# Mutational analysis of a minibinder against helicase Q4

The target is the helicase ATP-binding domain of human ATP-dependent DNA helicase Q4.

Target sequence: VMRILSGISTLLVLPTGAGKSLCYQLPALLYSRRSPCLTLVVSPLLSLMDDQVSGLPPCLKAACIHSGMTRKQRESVLQKIRAAQVHVLMLTPEALVGAGGLPPAAQLPPVAFACIDEAHCLSQWSHNFRPCYLRVCKVLRERMGVHCFLGLTATATRRTASDVAQHLAVAEEP

Starting binder sequence: SDEEARRAIRAAVADEEGIVGIAHLFIFDDTAVLEFLRADGSRLPIRLSAKTFLETFREILEEQ

Predicted complex (target, then binder):
């Protein structure tokens, strides 16, 4: 089985510019090379999403789904996903939890893990709380069968980090 | 050592060790902990500085 098996849900707090995206990129590459699978990246900032997709290394086929896309554009991306031509799919929280979200998990390649970018948005105690983020984890677990989460943020107070860890169900590590 | 860990990560990514996945990935403070999963179910544990971990990942991805 080519998936993250040990439940390595974790929260990584790394300074801006330290390369947080590398933390999902290499695992995504390794899993995609072994079998058809999809890595999901949930990011709150639509304006940055096209740049984030363009910034992935050429070895990772990336696409995005967000509310700014037409139905035709979204269906085109979904066809590529079904054909296993996408390794990394970036979504806004709203696109994931909304009516135009992903098809049922059975119609997609297995999801290897989900990365929650700007994970502090899960916490009411952060400066950029986004209520939609709370529903993201539920949808990923219940509809997509995701059990391994990687949270990334550049900012976290102790209170914010603790709150985020609870929402991601992060197991304590030594 | 970090140099030994860097070589181990590169060998695992190059498929020289029969690696089928990642069983564990965790970064805290300045340390990264990474476990590769082998086909026989055994794990290859690697611990190194977070800086070297990120640099190694960047180099591998750029080489692809």
């Amino acid at each position: 089985v080519m998936r993250i098996l040990s439940g390595i849900s974790t929260l990584l707090v790394l300074p801006t510019g330290a390369g947080k995206s590398l933390c999902y990129q290499l695992p995504a590459l390794l899993y995609s090379r072994r079998s058809p699978c999809l890595t999901l990246v949930v990011s709150p900032l639509l304006s940055l999403m096209d740049d984030q997709v363009s910034g992935l290394p050429p070895c990772l086929k990336a696409a995005c789904i967000h509310s700014g896309m037409t139905r035709k554009q979204r269906e085109s991306v979904l066809q590529k996903i079904r054909a296993a031509q996408v390794h990394v799919l970036m979504l806004t929280p709203e696109a994931l939890v909304g009516a135009g979200g992903l098809p049922p998990a059975a119609q997609l390649p297995p999801v290897a893990f989900a990365c929650i970018d700007e994970a502090h948005c899960l916490s009411q105690w952060s400066h950029n709380f986004r209520p939609c983020y709370l529903r993201v984890c539920k949808v990923l677990r219940e509809r997509m069968g995701v059990h391994c989460f990687l949270g990334l943020t550049a900012t976290a107070t102790r209170r914010t980090a603790s709150d985020v860890a609870q929402h991601l169900a992060v197991a304590e590590e030594p | 050592s970090d140099e030994e860990a860097r070589r181990a990560i590169r060998a695992a990514v190059a498929d020289e060790e029969g690696i089928v996945g990642i069983a564990h990935l965790f970064i805290f403070d300045d340390t990264a902990v990474l476990e590769f999963l082998r086909a026989d179910g055994s794990r290859l544990p690697i611990r190194l500085s977070a800086k070297t971990f990120l640099e190694t990942f960047r180099e591998i991805l750029e080489e692809q």

All structures and binding outcomes here are computed predictions, not measurements.

## The strands and helix 2

Step 1 makes Arg43→Gln in strand 3 of the binder, where the arginine has no stable contact with the target. The mutation is predicted to be tolerated, and the starting design remains the baseline. Glutamine makes no stable contact either, which probably explains why removing the charge matters little.

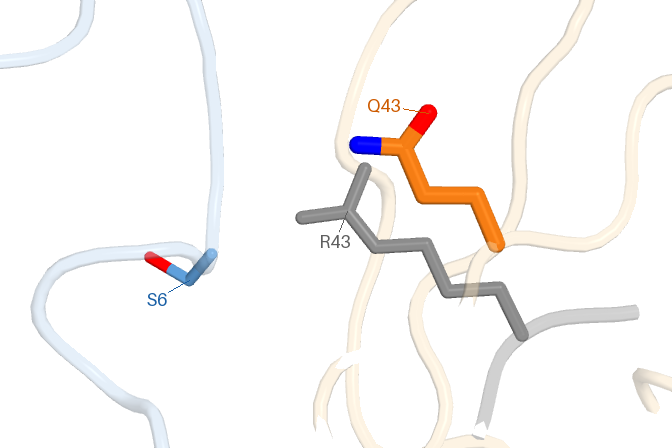
Arg43→Gln near target Ser6, with the old side chain in gray, the new one in orange and the target in blue. Only one of the repeated predictions is pictured each time, with dashes for its possible hydrogen bonds; the text follows the consensus of the predictions, so the two can differ.

Step 2 tests Arg58→Tyr in helix 2, replacing an arginine that lies against target Leu22. The calculation disfavors it, and it is dropped. The binder can no longer be placed reliably, so any reason is tentative: a rigid ring may fit Leu22 less well than arginine's flexible chain.

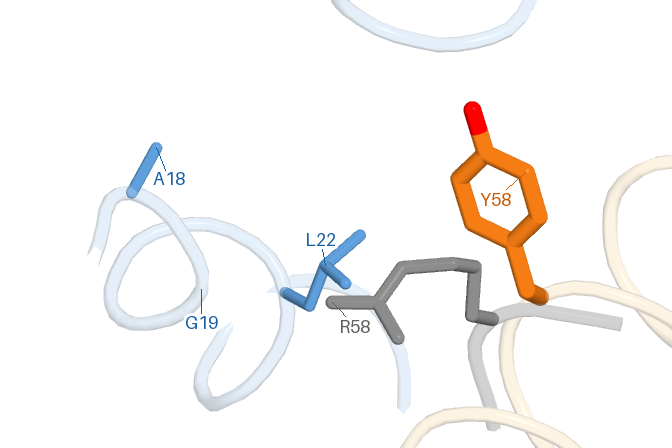
Arg58→Tyr with target Ala18, Gly19 and Leu22.

In step 3, Phe36→Leu alters a strand 2 residue that rests on target Leu30. This is predicted to be damaging, and phenylalanine stays. The resulting pose is uncertain, but leucine, though still hydrophobic, may be too short to fill the ring's space.

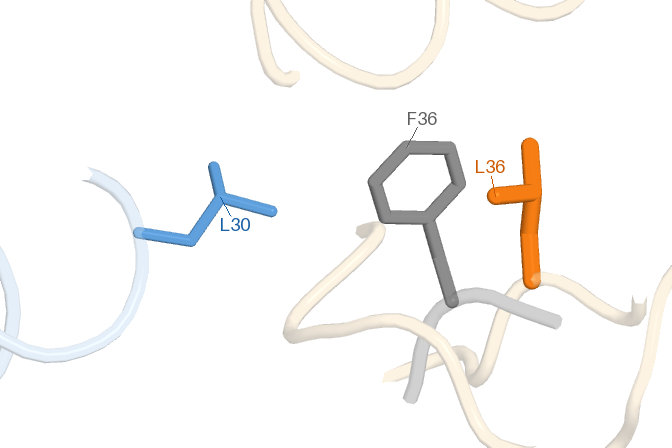
Phe36→Leu with target Leu30.

Step 4 combines Arg58→Leu with Gln64→Trp. The arginine touches target Leu22, while the C-terminal glutamine touches target Leu29 and Cys59. The pair is strongly disfavored by the calculation and is discarded. No dependable pose emerges, and the loss cannot be assigned to either mutation alone.

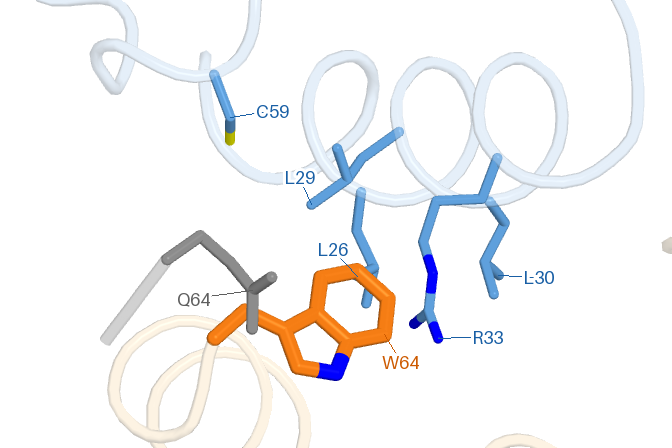
Gln64→Trp with target Leu26, Leu29, Leu30, Arg33 and Cys59.

## Strand 1

Step 5 pairs Leu25→Met with Phe26→Glu. The leucine only grazes target Thr10 and Cys23, and the phenylalanine lies against target Glu173. The pair is strongly favored by the calculation and becomes the baseline. Met25 forms a backbone hydrogen bond to target Thr10 and packs against target Cys23 and Leu150. Glu26 just brushes target Leu12, and binder His24 loses its contacts with target Glu173. Flexible methionine may reach nonpolar surface that branched leucine cannot, although neither mutation is tested alone.

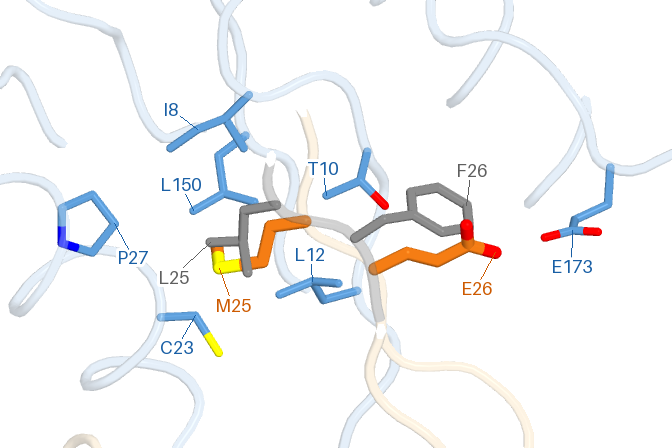
Leu25→Met and Phe26→Glu with target residues including Thr10, Leu12, Cys23, Leu150 and Glu173.

Step 6 introduces Ile22→Tyr, where isoleucine contacts target Pro27 and makes a backbone hydrogen bond to target Tyr31. The mutation is predicted to be severely damaging and is not kept. Tyrosine still meets the proline, but the hydrogen bond disappears, as does the packing of binder Ile27 on target Leu12. The larger ring probably pushes the strand out of position.

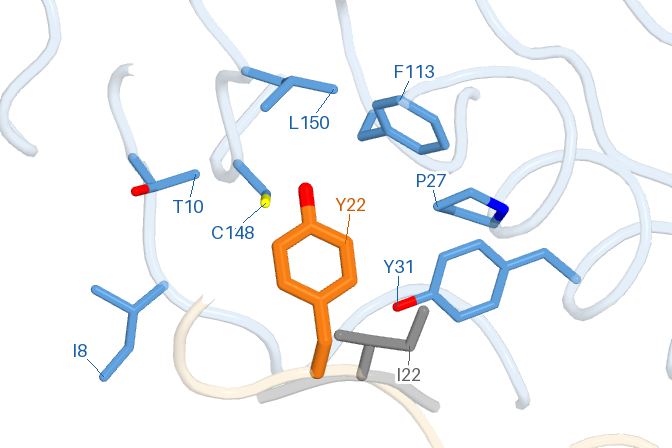
Ile22→Tyr with target residues including Pro27, Tyr31 and Leu150.

In step 7, His24→Asn replaces a histidine that lightly touches target Gly7 and Ser9. The calculation is indifferent, and the baseline stands. Asparagine has no lasting target contact, suggesting that the histidine's light contacts contribute little.

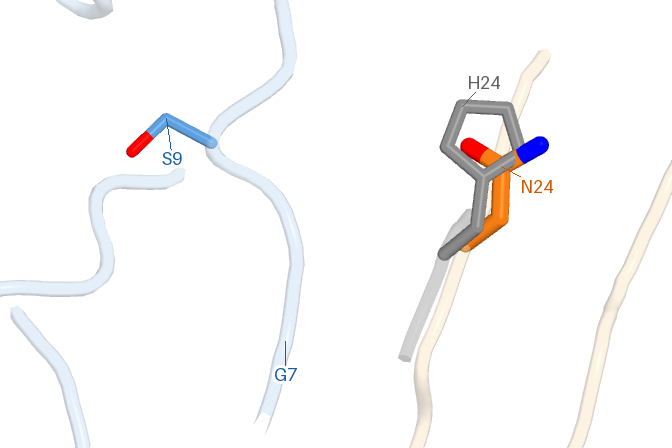
His24→Asn with target Gly7 and Ser9.

## Helix 2 and the loop after helix 1

Step 8 makes Phe53→Met in helix 2, where the ring only skims target Cys23. This is predicted to be advantageous and is carried forward. Methionine makes no stable target contact, and binder Met25 loses its packing on target Leu150, so the contacts do not explain the gain.

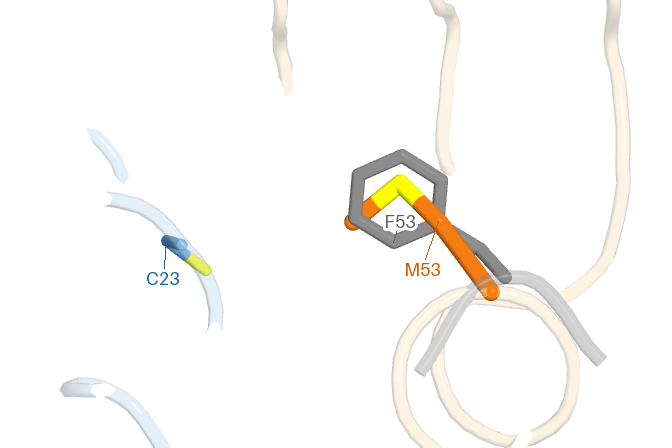
Phe53→Met with target Cys23.

Step 9 tests Ile19→Glu at a loop residue whose backbone hydrogen-bonds to target Arg34. It is predicted to be tolerated but is not adopted. Glutamate packs against that arginine in place of the hydrogen bond, and binder Glu16 gains a salt bridge to target Arg33. The gains and losses may roughly cancel.

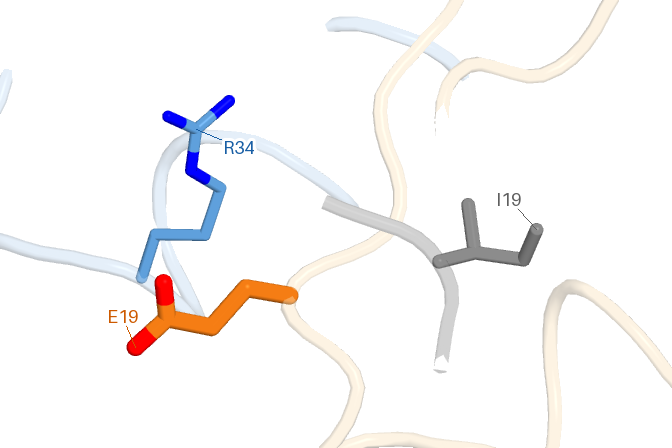
Ile19→Glu with target Arg34, the old binder superimposed on the new pose.

In step 10, Leu61→Tyr changes a helix 2 residue nestled among target Gln25, Leu26, Leu29 and Pro57. The calculation strongly disfavors it, and leucine is retained. Tyrosine keeps target Gln25 and Pro57 and reaches target Leu60, but gives up both helical leucines. The ring seems too long for the hollow that leucine occupies.

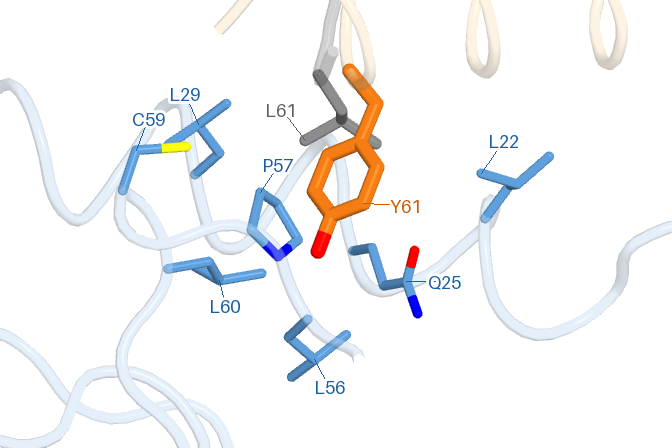
Leu61→Tyr with target residues including Gln25, Leu29, Pro57 and Leu60.

## The strands and the adjoining loop

Step 11 makes Gly21→Leu in strand 1, where glycine has only glancing contact with target Leu5, Leu30 and Tyr31. The predicted effect is neutral, leaving the baseline unchanged. Leucine packs against target Ile4, Leu5 and Tyr31, but binder Leu61 loses target Leu26, which may offset the added burial.

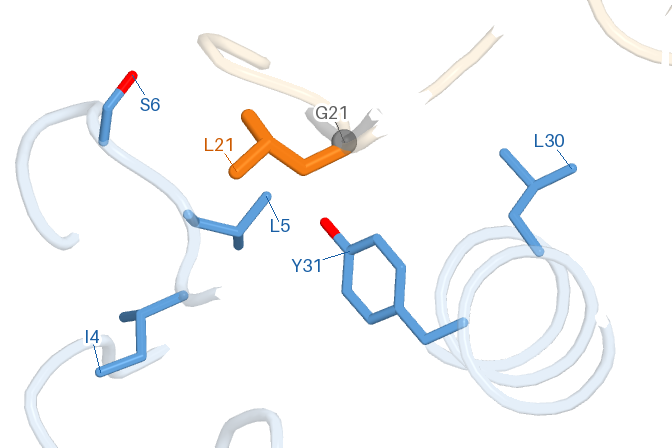
Gly21→Leu with target Ile4, Leu5, Ser6, Leu30 and Tyr31.

Step 12 introduces His24→Gln, with the histidine now just brushing target Thr10. The mutation is favored by the calculation and joins the baseline. Glutamine has no persistent target contact, but binder Ala12 and Asp15 gain contacts with target Arg34, and binder Phe36 settles on target Leu30. The benefit may be indirect, and the contacts do not show why glutamine differs from asparagine.

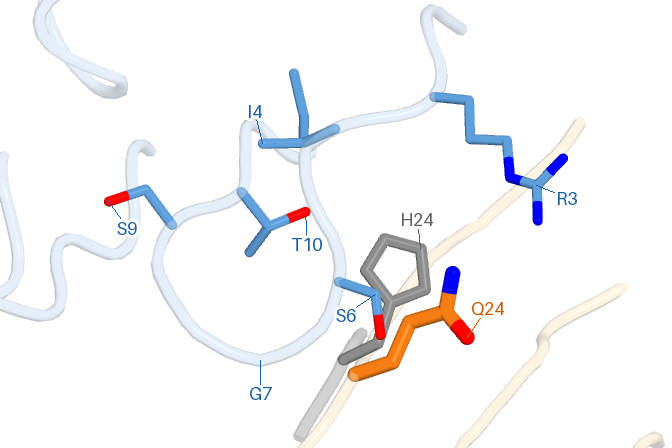
His24→Gln with target residues including Ser6, Gly7, Ser9 and Thr10.

In step 13, Gly21→Tyr replaces the glycine that grazes target Leu30 and Tyr31. It is predicted to be tolerated, and the baseline is unchanged. Tyrosine lies against target Ile4, Ser6 and Tyr31 and hydrogen-bonds to the serine's backbone, while binder Ala12 and Asp15 lose their new contacts with target Arg34. As with leucine, local gains appear to be balanced by losses elsewhere.

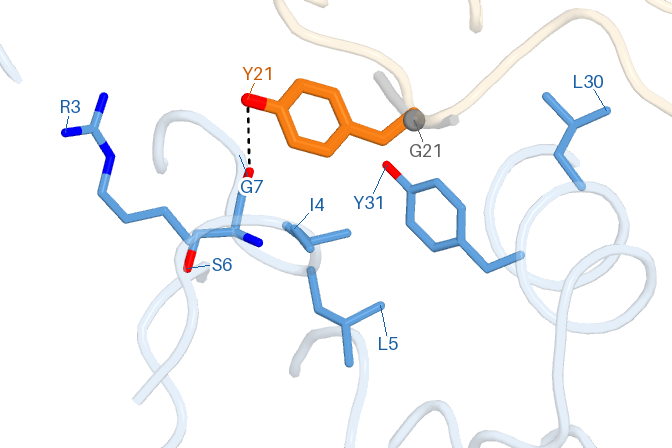
Gly21→Tyr with target residues including Ile4, Ser6, Leu30 and Tyr31.

Step 14 tests Asp15→Glu in the loop, where aspartate packs against target Arg34 and forms a salt bridge with it. The mutation is predicted to be damaging and is set aside. Glutamate pairs with target Arg33 instead, and binder Ala12 and Ile19 lose their backbone hydrogen bonds to target Arg34. Since the charge is the same, the extra methylene probably upsets the loop's fit.

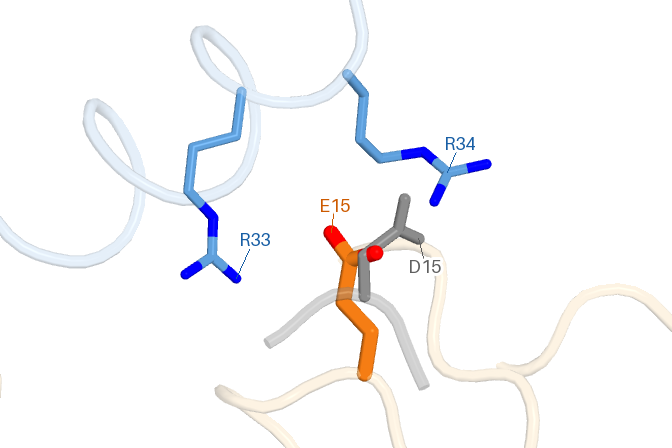
Asp15→Glu with target Arg33 and Arg34.

Step 15 combines the reversion Gln24→His with Thr31→Glu in strand 2; neither outgoing residue has a stable target contact. The pair is predicted to be neutral and is not adopted. Histidine skims target Ile8, glutamate finds no steady partner, and binder Asp15 trades its salt bridge with target Arg34 for a backbone hydrogen bond. Either the advantage of Gln24 is fragile or Glu31 compensates for its loss; this step cannot distinguish the two.

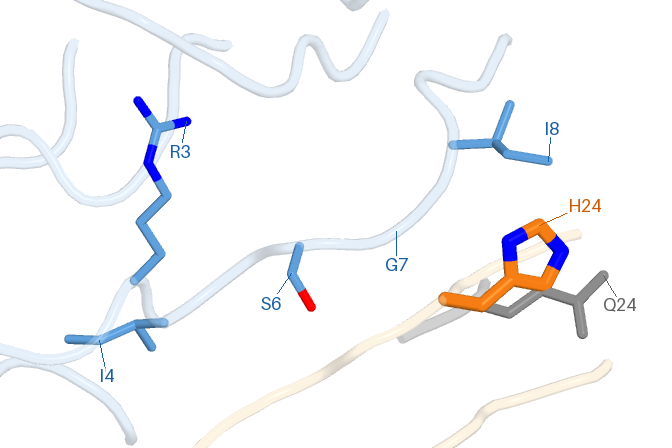
Gln24→His with target Arg3, Ile4, Ser6, Gly7 and Ile8.

## The C-terminal parts of strand 1 and helix 2

Step 16 makes Phe28→Glu at a strand 1 position with no lasting target contact. The calculation strongly disfavors it, and it is dropped. The complex cannot be modeled with confidence. The ring may support the binder's own fold, a role a charged side chain would fill poorly.

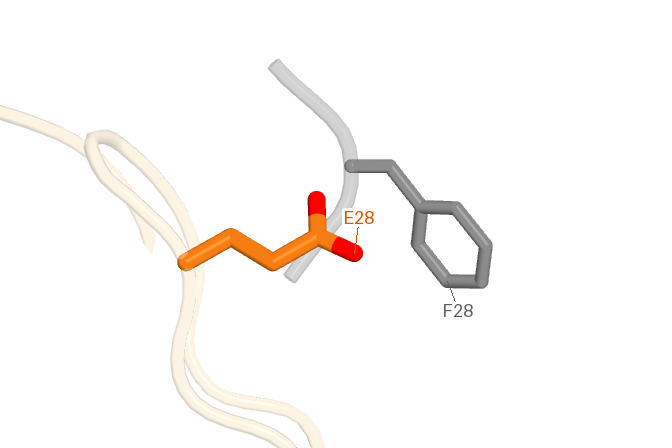
Phe28→Glu, the old binder superimposed on the new pose, with no target residue near enough to draw.

In step 17, Ile60→Asn replaces a helix 2 residue that leans on target Leu26. This is predicted to be highly damaging, so isoleucine stays. No reliable pose results, but asparagine is a poor partner for leucine and a weak helix former, and either property could contribute.

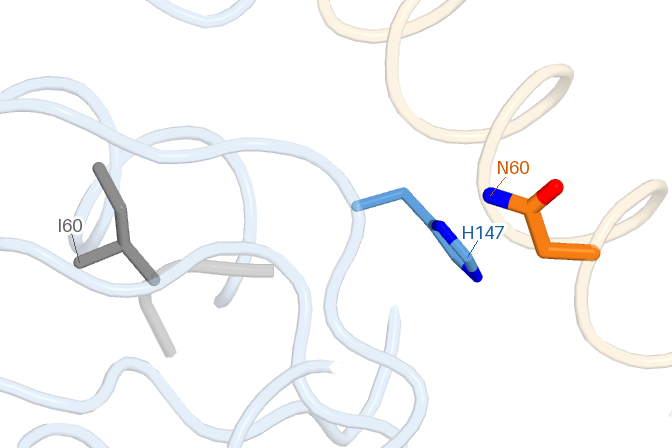
Ile60→Asn with target His147, the old binder superimposed on the new pose.

Step 18 tests Leu61→Ser, again at the leucine seated among target Gln25, Leu26, Leu29 and Pro57. It is strongly disfavored by the calculation and is not kept. Serine hydrogen-bonds to target Gln25 but loses the packing, and binder Met25 and Ile27 also shed contacts. Together with the tyrosine result, this suggests that the site needs a medium-sized hydrophobic side chain.

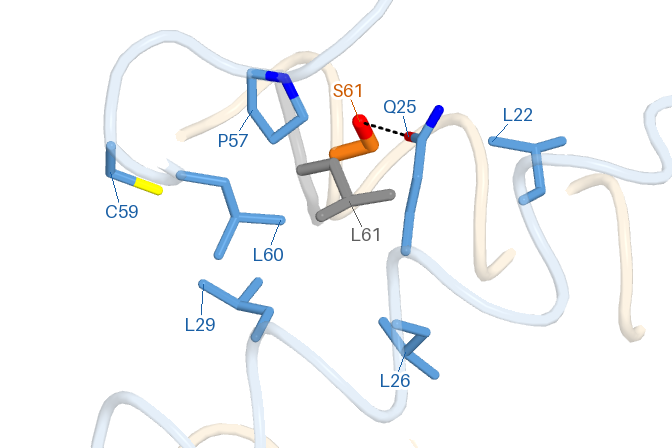
Leu61→Ser with target residues including Gln25, Leu26, Leu29 and Pro57.

Step 19 introduces Ile27→Asn in strand 1, where isoleucine rests on target Leu14. The mutation is predicted to be tolerated, and the baseline stands. Asparagine packs against target Leu12 and hydrogen-bonds to the backbone of target Val13, while binder Met25 loses its hydrogen bond to target Thr10. The new polar contact may make up for what is lost.

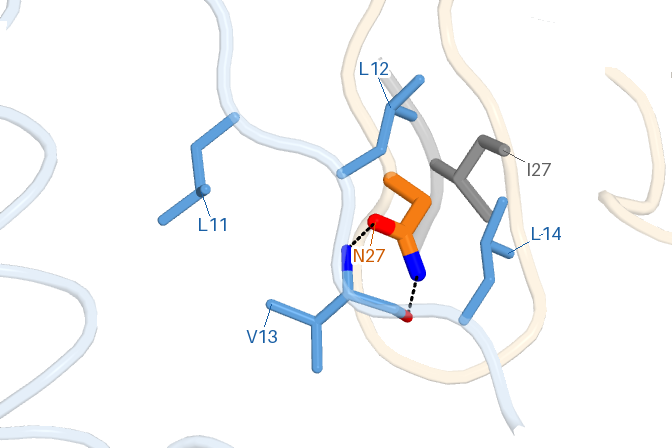
Ile27→Asn with target Leu11, Leu12, Val13 and Leu14.

## The whole interface

The best design is the baseline from step 12, carrying Leu25→Met, Phe26→Glu, Phe53→Met and His24→Gln. The calculation strongly favors it over the start and models its interface with confidence.

Final binder sequence: SDEEARRAIRAAVADEEGIVGIAQMEIFDDTAVLEFLRADGSRLPIRLSAKTMLETFREILEEQ

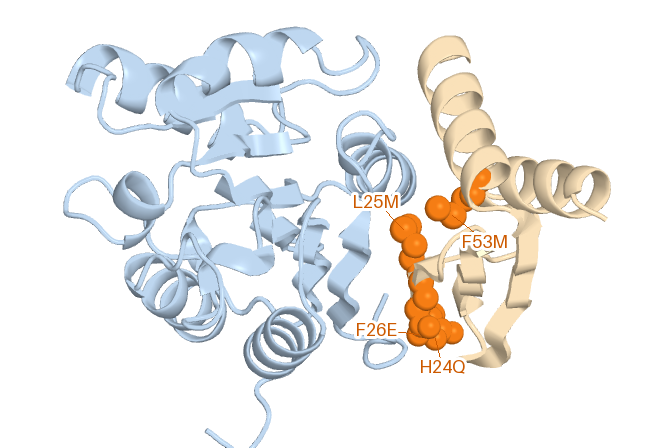
The final complex, with the target in pale blue, the binder in pale orange and side chains that differ from the start as orange spheres.

The predictions favor a binder that covers the target's helical leucines, Leu22, Leu26, Leu29 and Leu30, with well-fitted nonpolar surface. In the binder, they prefer leucine at 61, isoleucine at 60, phenylalanine at 36 and arginine at 58. Binder Val13, Leu54 and Phe57 pack on the same surface but are untested. In strand 1, the predictions favor isoleucine at 22 against target Pro27, and methionine at 25 together with glutamate at 26. In the loop, they favor a short acidic side chain at 15, paired with target Arg34. Binder Gln24 and Met53 are favored without stable contacts of their own.

Binder positions 19, 21, 27 and 43 accept the mutations tried, with no predicted gain even where contacts are added. The predictions argue against tyrosine at 22, 58 or 61, small polar residues at 60 or 61, a smaller side chain at 36 and a longer acid at 15. They also disfavor an acid in place of binder Phe28, even though it makes no steady contact with the target.